Interface substitutions in a nanobody against a PadR family transcriptional regulator from Haloarculaceae

The surface covered by the binder is a compact patch formed by four neighboring parts of the target. A loop supplies Asp26, Ile27 and Pro28; two strands supply Val75, Asp76 and Val77, and Leu89 and Ile90; and a helix supplies Glu92, Lys95 and Glu96. The patch therefore mixes a small greasy area with many acidic side chains and a single nearby lysine. The target is a PadR family transcriptional regulator, a member of a family of DNA-binding proteins that control gene expression.

The binder is a nanobody, a single antibody domain, and it meets the patch mainly through its second and third binding loops, CDR2 (residues 52 to 59 here) and CDR3 (residues 101 to 110 here). Residues are counted sequentially along each chain, not by an antibody numbering scheme. Both the structures and the outcomes below were computed at the modelled interface, and nothing was measured.

Target sequence: MGPSDDDDVPRINTELQILKFMSDYDIPLQPRQIFGGMIVKEDVTFSYGTLQNKLSDLVEAGDLDRVKIDRDGSVDVMDDNEGGRANYLITERGKERIEREYP

Starting binder sequence: QVQLVESGGGLVQAGDSLTLSCAASGRTDSIKAYGWFRQHPGKEREFVASIKLPLNVRYYADSVKGRFTISRDDVKNMVYLQMNSLKPEDTAVYYCAASLRSTSLRRAEYVDYWGQGTQVTVSS

In the starting model, Leu55 and Val57 of the binder covered the greasy area, while Lys52 and Arg58 paired with the target's Asp26 and Asp76. Each trial below was compared with the current lead, the best design up to that point.

1. Trial 1 tested K52R in CDR2. The binder's Lys52 formed a salt bridge with the target's Asp26 but also lay close to the target's Lys95, a like charge. The variant was predicted to bind more tightly and became the current lead. Arg52 kept both of those relationships, and it also packed against Leu89 and hydrogen-bonded to the backbone of Ile90. Leu55 of the binder lost its contact with Ile27. A likely reason for the gain is that arginine, larger than lysine and richer in hydrogen-bonding groups, could hold the acid and reach the strand as well.

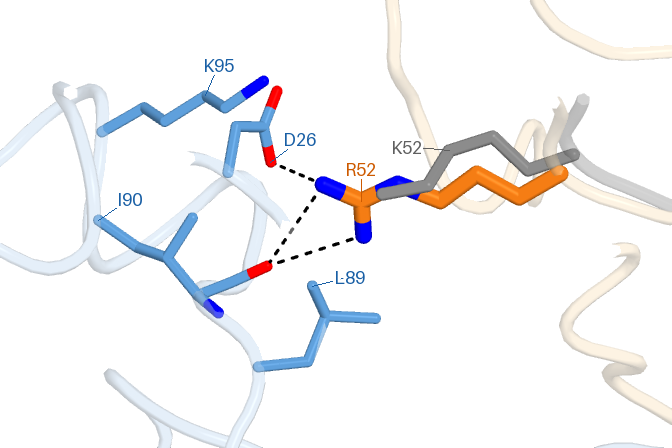
K52R in close-up, with the old side chain in gray, the new one in orange and target residues Asp26, Leu89, Ile90 and Lys95 in blue. Here and below, any dashes link polar atoms that lie close in one sampled model; the description keeps to bonds found in a majority of the models.

2. Trial 2 combined V57P + S104D. Val57, in CDR2, packed on the target's Val75 and Leu89; Ser104, in CDR3, hydrogen-bonded to Glu92 through both its backbone and its side chain. Tighter binding was again predicted, and the pair was carried forward. Pro57 kept the same two greasy contacts. The side chain of Asp104 hydrogen-bonded to the backbone of Glu92, although it sat near the like charge of Asp65. Arg52 exchanged its contacts with Leu89 and Ile90 for the backbone of Asp26, and Leu55 moved from Pro28 to Ile27. With two substitutions made together, this trial could not show which one helped.

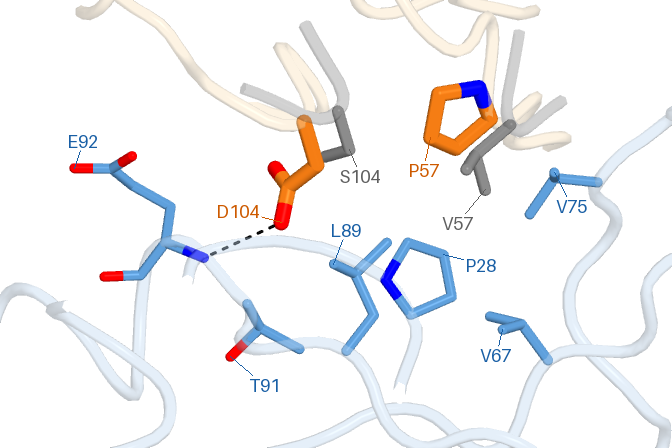
V57P + S104D in close-up, with target residues Pro28, Val67, Val75, Leu89, Thr91 and Glu92.

3. Trial 3 tested R107Y in CDR3, where the binder's Arg107 formed a salt bridge with the target's Glu96. The variant was predicted to bind far more weakly, so the current lead stayed in place. Tyrosine cannot replace that salt bridge, but the model did not place Tyr107 reliably, and the contacts alone do not account for so large a drop.

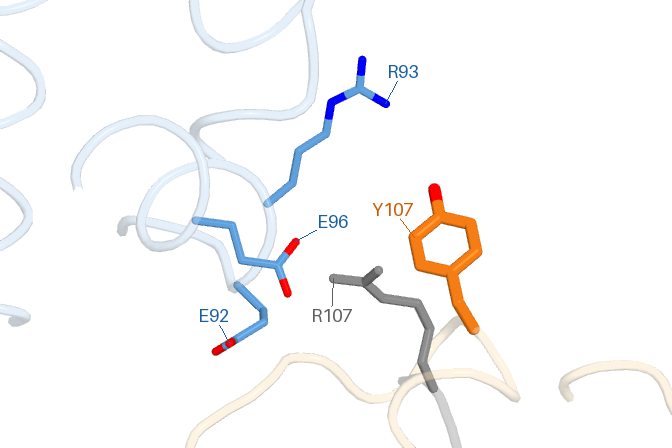
R107Y in close-up, with target residues Glu92, Arg93 and Glu96.

4. Trial 4 combined R106P + Y110L, both in CDR3. Arg106 formed a salt bridge with the target's Asp65; Tyr110 packed on Glu92 and hydrogen-bonded to Glu96. A large loss of binding was predicted, and the lead was unchanged. Neither new side chain had a dependable position. The pair removed one positive charge and one polar hydroxyl group from an acidic area, which may have contributed, but the two effects cannot be separated here.

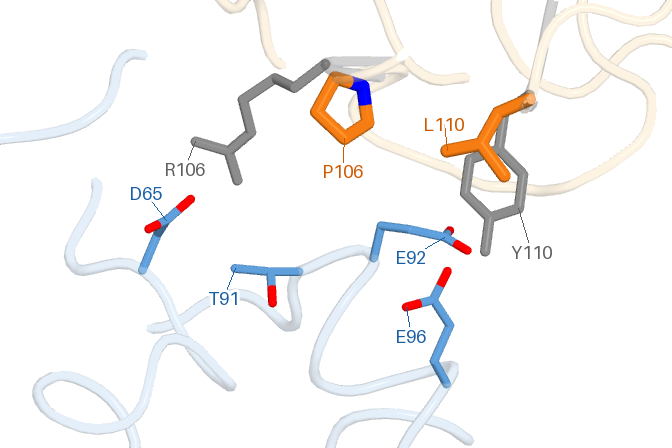
R106P + Y110L in close-up, with target residues Asp65, Thr91, Glu92 and Glu96.

5. Trial 5 tested R58M in CDR2. Arg58 formed a salt bridge with the target's Asp76, and its backbone hydrogen-bonded to the backbone of Val75. With methionine, the design was predicted to bind far more weakly and was not kept. The position of Met58 was too uncertain to assign contacts. The simplest inference is that an uncharged side chain left Asp76 without its partner.

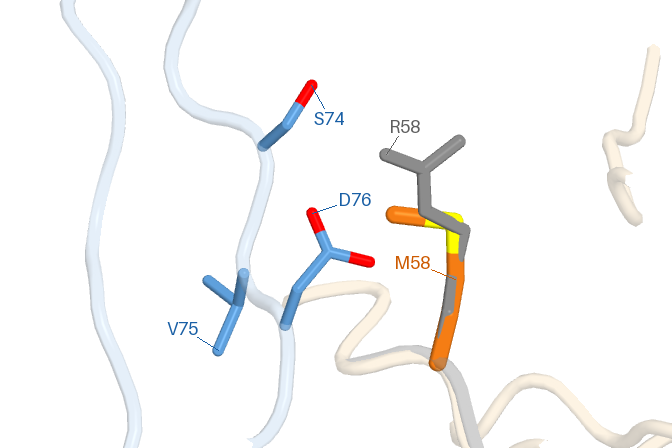
R58M in close-up, the variant laid onto the earlier design's pose, with target residues Ser74, Val75 and Asp76.

6. Trial 6 combined L55I + D104S. Leu55, in CDR2, packed on the target's Ile27; Asp104, in CDR3, hydrogen-bonded to the backbone of Glu92 while lying near Asp65. The pair was predicted to bind much more weakly than the current lead, which was retained. Neither Ile55 nor Ser104 was modelled with confidence, so the contacts offer no explanation, and the loss cannot be assigned to either substitution.

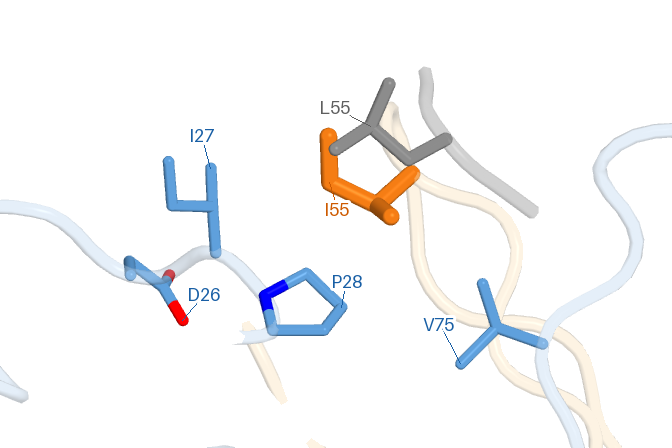
L55I from trial 6 in close-up, with target residues Asp26, Ile27, Pro28 and Val75.

7. Trial 7 combined P57R + T103R. Pro57 packed on the target's Val75 and Leu89, and Thr103, in CDR3, hydrogen-bonded to Glu92. Predicted binding fell sharply, and the lead did not change. No reliable contacts could be read for either arginine. A charged side chain is a poor match for the greasy pair beneath position 57, which may be part of the reason, though the change at Thr103 came with it.

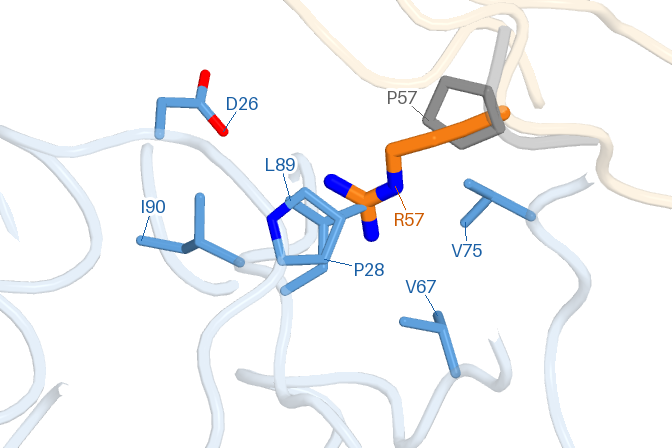
P57R from trial 7 in close-up, the variant laid onto the earlier design's pose, with target residues Asp26, Pro28, Val67, Val75, Leu89 and Ile90.

8. Trial 8 combined P57R + R58I, neighbors in CDR2. Pro57 again covered Val75 and Leu89, while Arg58 held Asp76 by a salt bridge and Val75 through its backbone. This variant, too, was predicted to bind far more weakly and was set aside. Neither new residue had a trustworthy placement. The pair put a charge over the greasy area and removed one opposite Asp76; both changes are plausible causes, and the trial does not divide the loss between them.

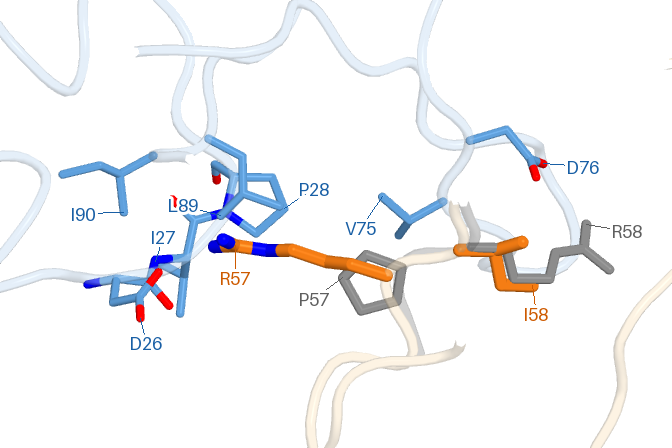
P57R + R58I in close-up, the variant laid onto the earlier design's pose, with target residues Asp26, Ile27, Pro28, Val75, Asp76, Leu89 and Ile90.

9. Trial 9 tested R106K in CDR3, at the arginine that formed a salt bridge with the target's Asp65. The variant was predicted to bind far more weakly, leaving the lead as it was. Lys106 was not placed with confidence. Because lysine is also positively charged, charge alone seems not to satisfy this position; the size or the wider hydrogen-bonding group of arginine may matter too.

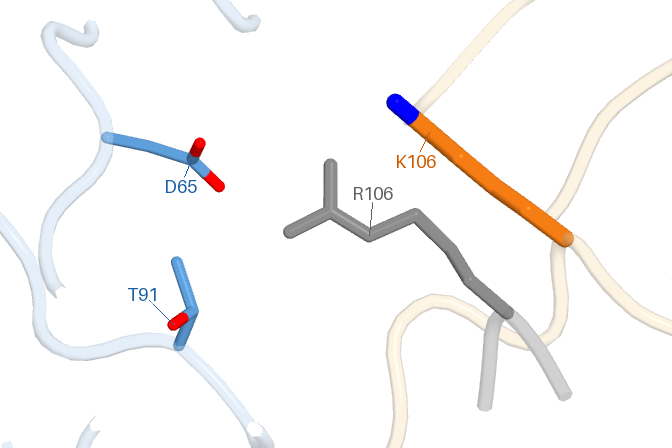
R106K in close-up, with target residues Asp65 and Thr91.

10. Trial 10 tested P57V in CDR2, where Pro57 packed on the target's Val75 and Leu89. The design was predicted to bind more tightly and became the current lead. Val57 made the same two contacts. Arg52 returned to Leu89 and the backbone of Ile90, giving up the backbone of Asp26, and Leu55 moved from Ile27 back to Pro28. This result also clarified trial 2: the new lead differed from the lead after trial 1 only by S104D, so Asp104 was favored over serine when valine was at 57.

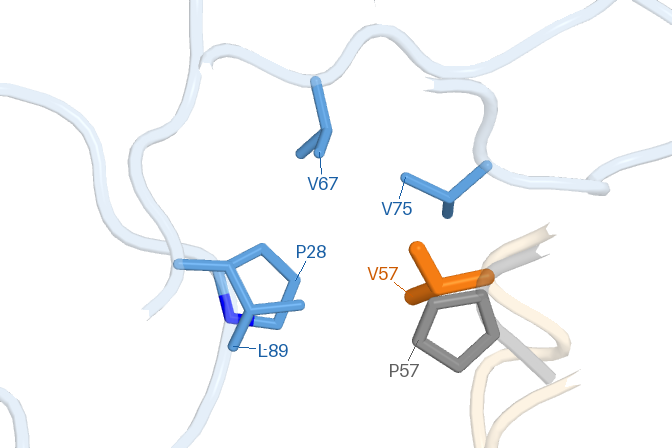
P57V in close-up, with target residues Pro28, Val67, Val75 and Leu89.

11. Trial 11 tested S102D in CDR3. Ser102 hydrogen-bonded to the target's Asp26, and its backbone hydrogen-bonded to Lys95. The variant was predicted to bind more weakly, a plain loss, and was not adopted. Asp102 kept the backbone bond to Lys95 but now faced Asp26 as a like charge. Arg52 lost its contacts with Leu89 and Ile90, and the binder's Arg101 lost a salt bridge with Glu92. Repulsion between the two acids is the likely reason.

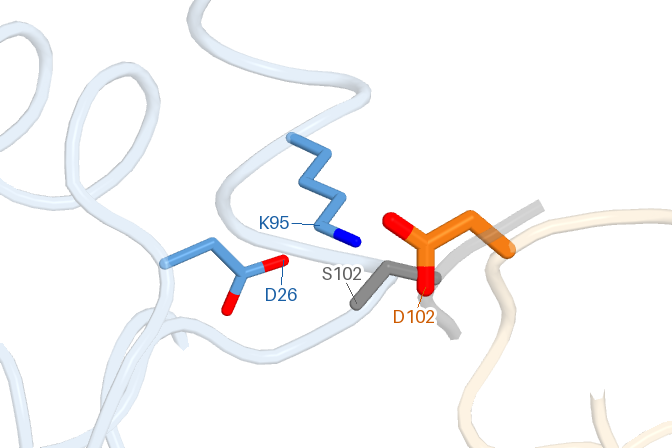
S102D in close-up, with target residues Asp26 and Lys95.

12. Trial 12 tested R107H in CDR3, at the arginine paired with the target's Glu96. Predicted binding was about the same, and the current lead was kept. His107 made no lasting contact with the target. Losing this salt bridge therefore appears tolerable in itself, and it cannot be the whole explanation for the large drop with tyrosine in trial 3.

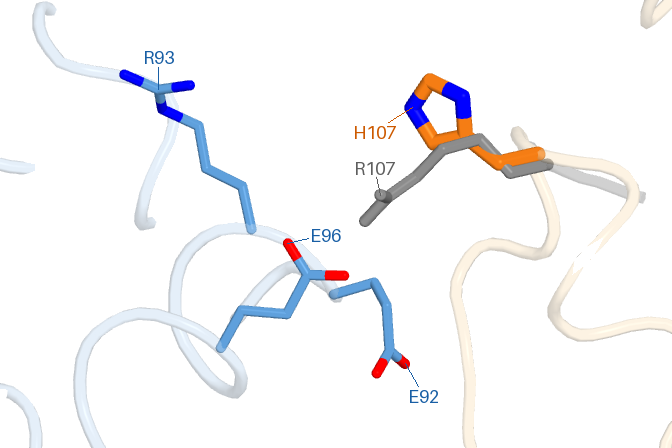
R107H in close-up, with target residues Glu92, Arg93 and Glu96.

13. Trial 13 tested L55F in CDR2, where Leu55 packed on the target's Pro28. The variant was predicted to bind more tightly and replaced the current lead. Phe55 packed on both Ile27 and Pro28. The larger aromatic side chain probably covered more of this greasy loop than leucine had.

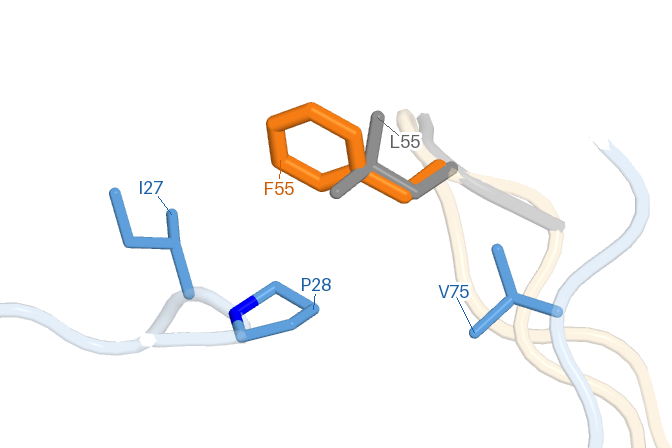
L55F in close-up, with target residues Ile27, Pro28 and Val75.

14. Trial 14 tested R106G in CDR3, again at the partner of the target's Asp65. Much weaker binding was predicted, and the lead stood. Gly106 had no stable contact with the target. Ser102 also lost its hydrogen bond to Asp26, and Asp104 lost its bond to the backbone of Glu92. Glycine has no side chain to pair with Asp65, and the loss of neighboring contacts suggests that Arg106 helps to hold CDR3 in place.

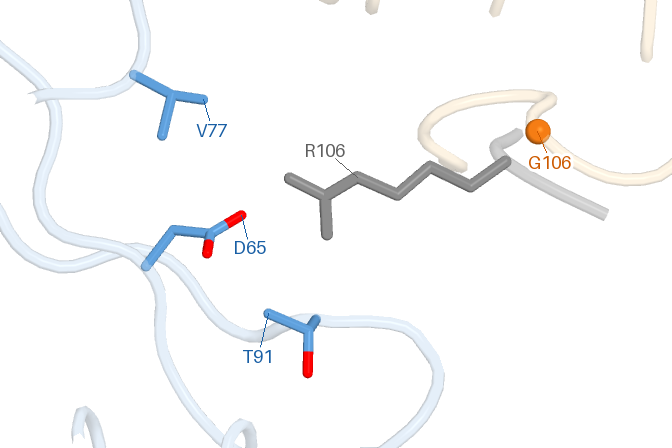
R106G in close-up, with target residues Asp65, Val77 and Thr91.

15. Trial 15 tested Y59W in CDR2, where Tyr59 packed on the target's Val77. The design was predicted to bind far more weakly and was not carried forward. Trp59 still packed on Val77, but Arg52 exchanged the backbone of Ile90 for that of Asp26, and Arg107 lost its salt bridge with Glu96. The bulk of tryptophan may have disturbed the fit, although these modest changes do not fully explain the size of the loss.

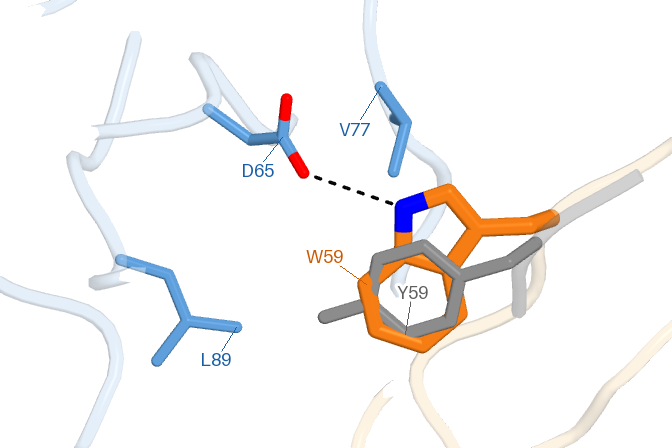
Y59W in close-up, with target residues Asp65, Val77 and Leu89.

16. Trial 16 combined R58Y + Y110Q. Arg58 formed its salt bridge with the target's Asp76 and its backbone bond with Val75; Tyr110 packed on Glu92 and hydrogen-bonded to Glu96. The pair was predicted to bind far more weakly, and the lead was retained. Tyr58 packed on Ser74 and kept the backbone bond, but the salt bridge was gone. Gln110 still packed on Glu92 without reaching Glu96. The binder's Asn56 gained a backbone bond with Val75, while Ser102 and Asp104 lost their hydrogen bonds to Asp26 and Glu92. The missing charge opposite Asp76 is a likely contributor, but the share due to Y110Q is unknown.

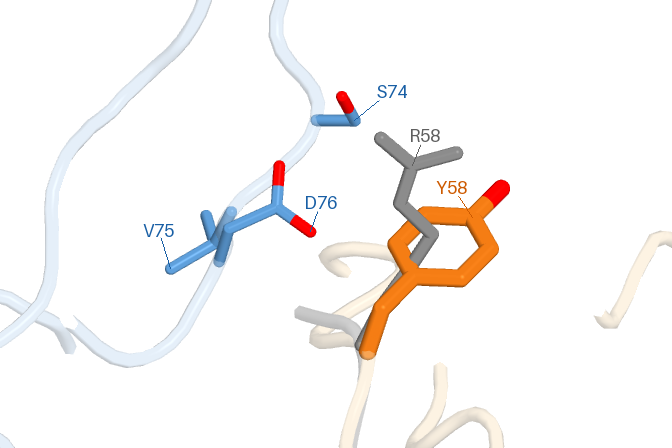
R58Y from trial 16 in close-up, with target residues Ser74, Val75 and Asp76.

The best design overall was the lead set in trial 13. It differs from the starting binder by K52R, L55F and S104D, and it was predicted to bind far more tightly than the start.

Final binder sequence: QVQLVESGGGLVQAGDSLTLSCAASGRTDSIKAYGWFRQHPGKEREFVASIRLPFNVRYYADSVKGRFTISRDDVKNMVYLQMNSLKPEDTAVYYCAASLRSTDLRRAEYVDYWGQGTQVTVSS

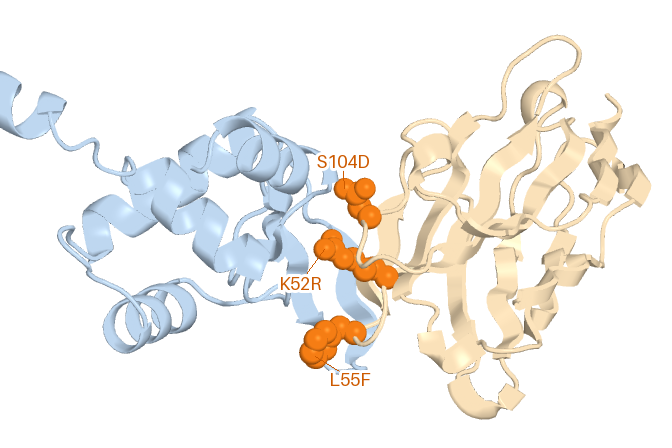
The whole final complex, with the target in pale blue, the binder in pale orange and the side chains that differ from the start shown as orange spheres.

What this target wants from a binder

The predictions favor a greasy center surrounded by well-placed positive charge. At position 55, a large aromatic side chain suits the target's Ile27 and Pro28: phenylalanine was favored over leucine, while isoleucine was tried only alongside another change. At 57, a small greasy residue suits Val75 and Leu89. Valine was favored over proline, and both trials with arginine there went poorly, though each included a second substitution. At 59, tyrosine was strongly favored over tryptophan.

Arginine is the favored residue at three positions. At 52 it pairs with Asp26 and also reaches the strand. At 58 it pairs with Asp76; methionine alone was much worse, and isoleucine and tyrosine were also unfavorable within pairs. At 106 it pairs with Asp65, and neither lysine nor glycine could take its place. Position 107 is more tolerant, since histidine matched arginine there, but tyrosine did not.

Acids need care on so acidic a surface. Asp104 was favored, apparently because it bonds to the backbone of Glu92 despite the nearby Asp65, whereas an acid at 102 faced Asp26 and weakened predicted binding. Small, polar serine is the better choice there. Thr103 and Tyr110 hydrogen-bond to Glu92 and Glu96 and are sensible to keep, but they were changed only in pairs, so their individual importance remains uncertain.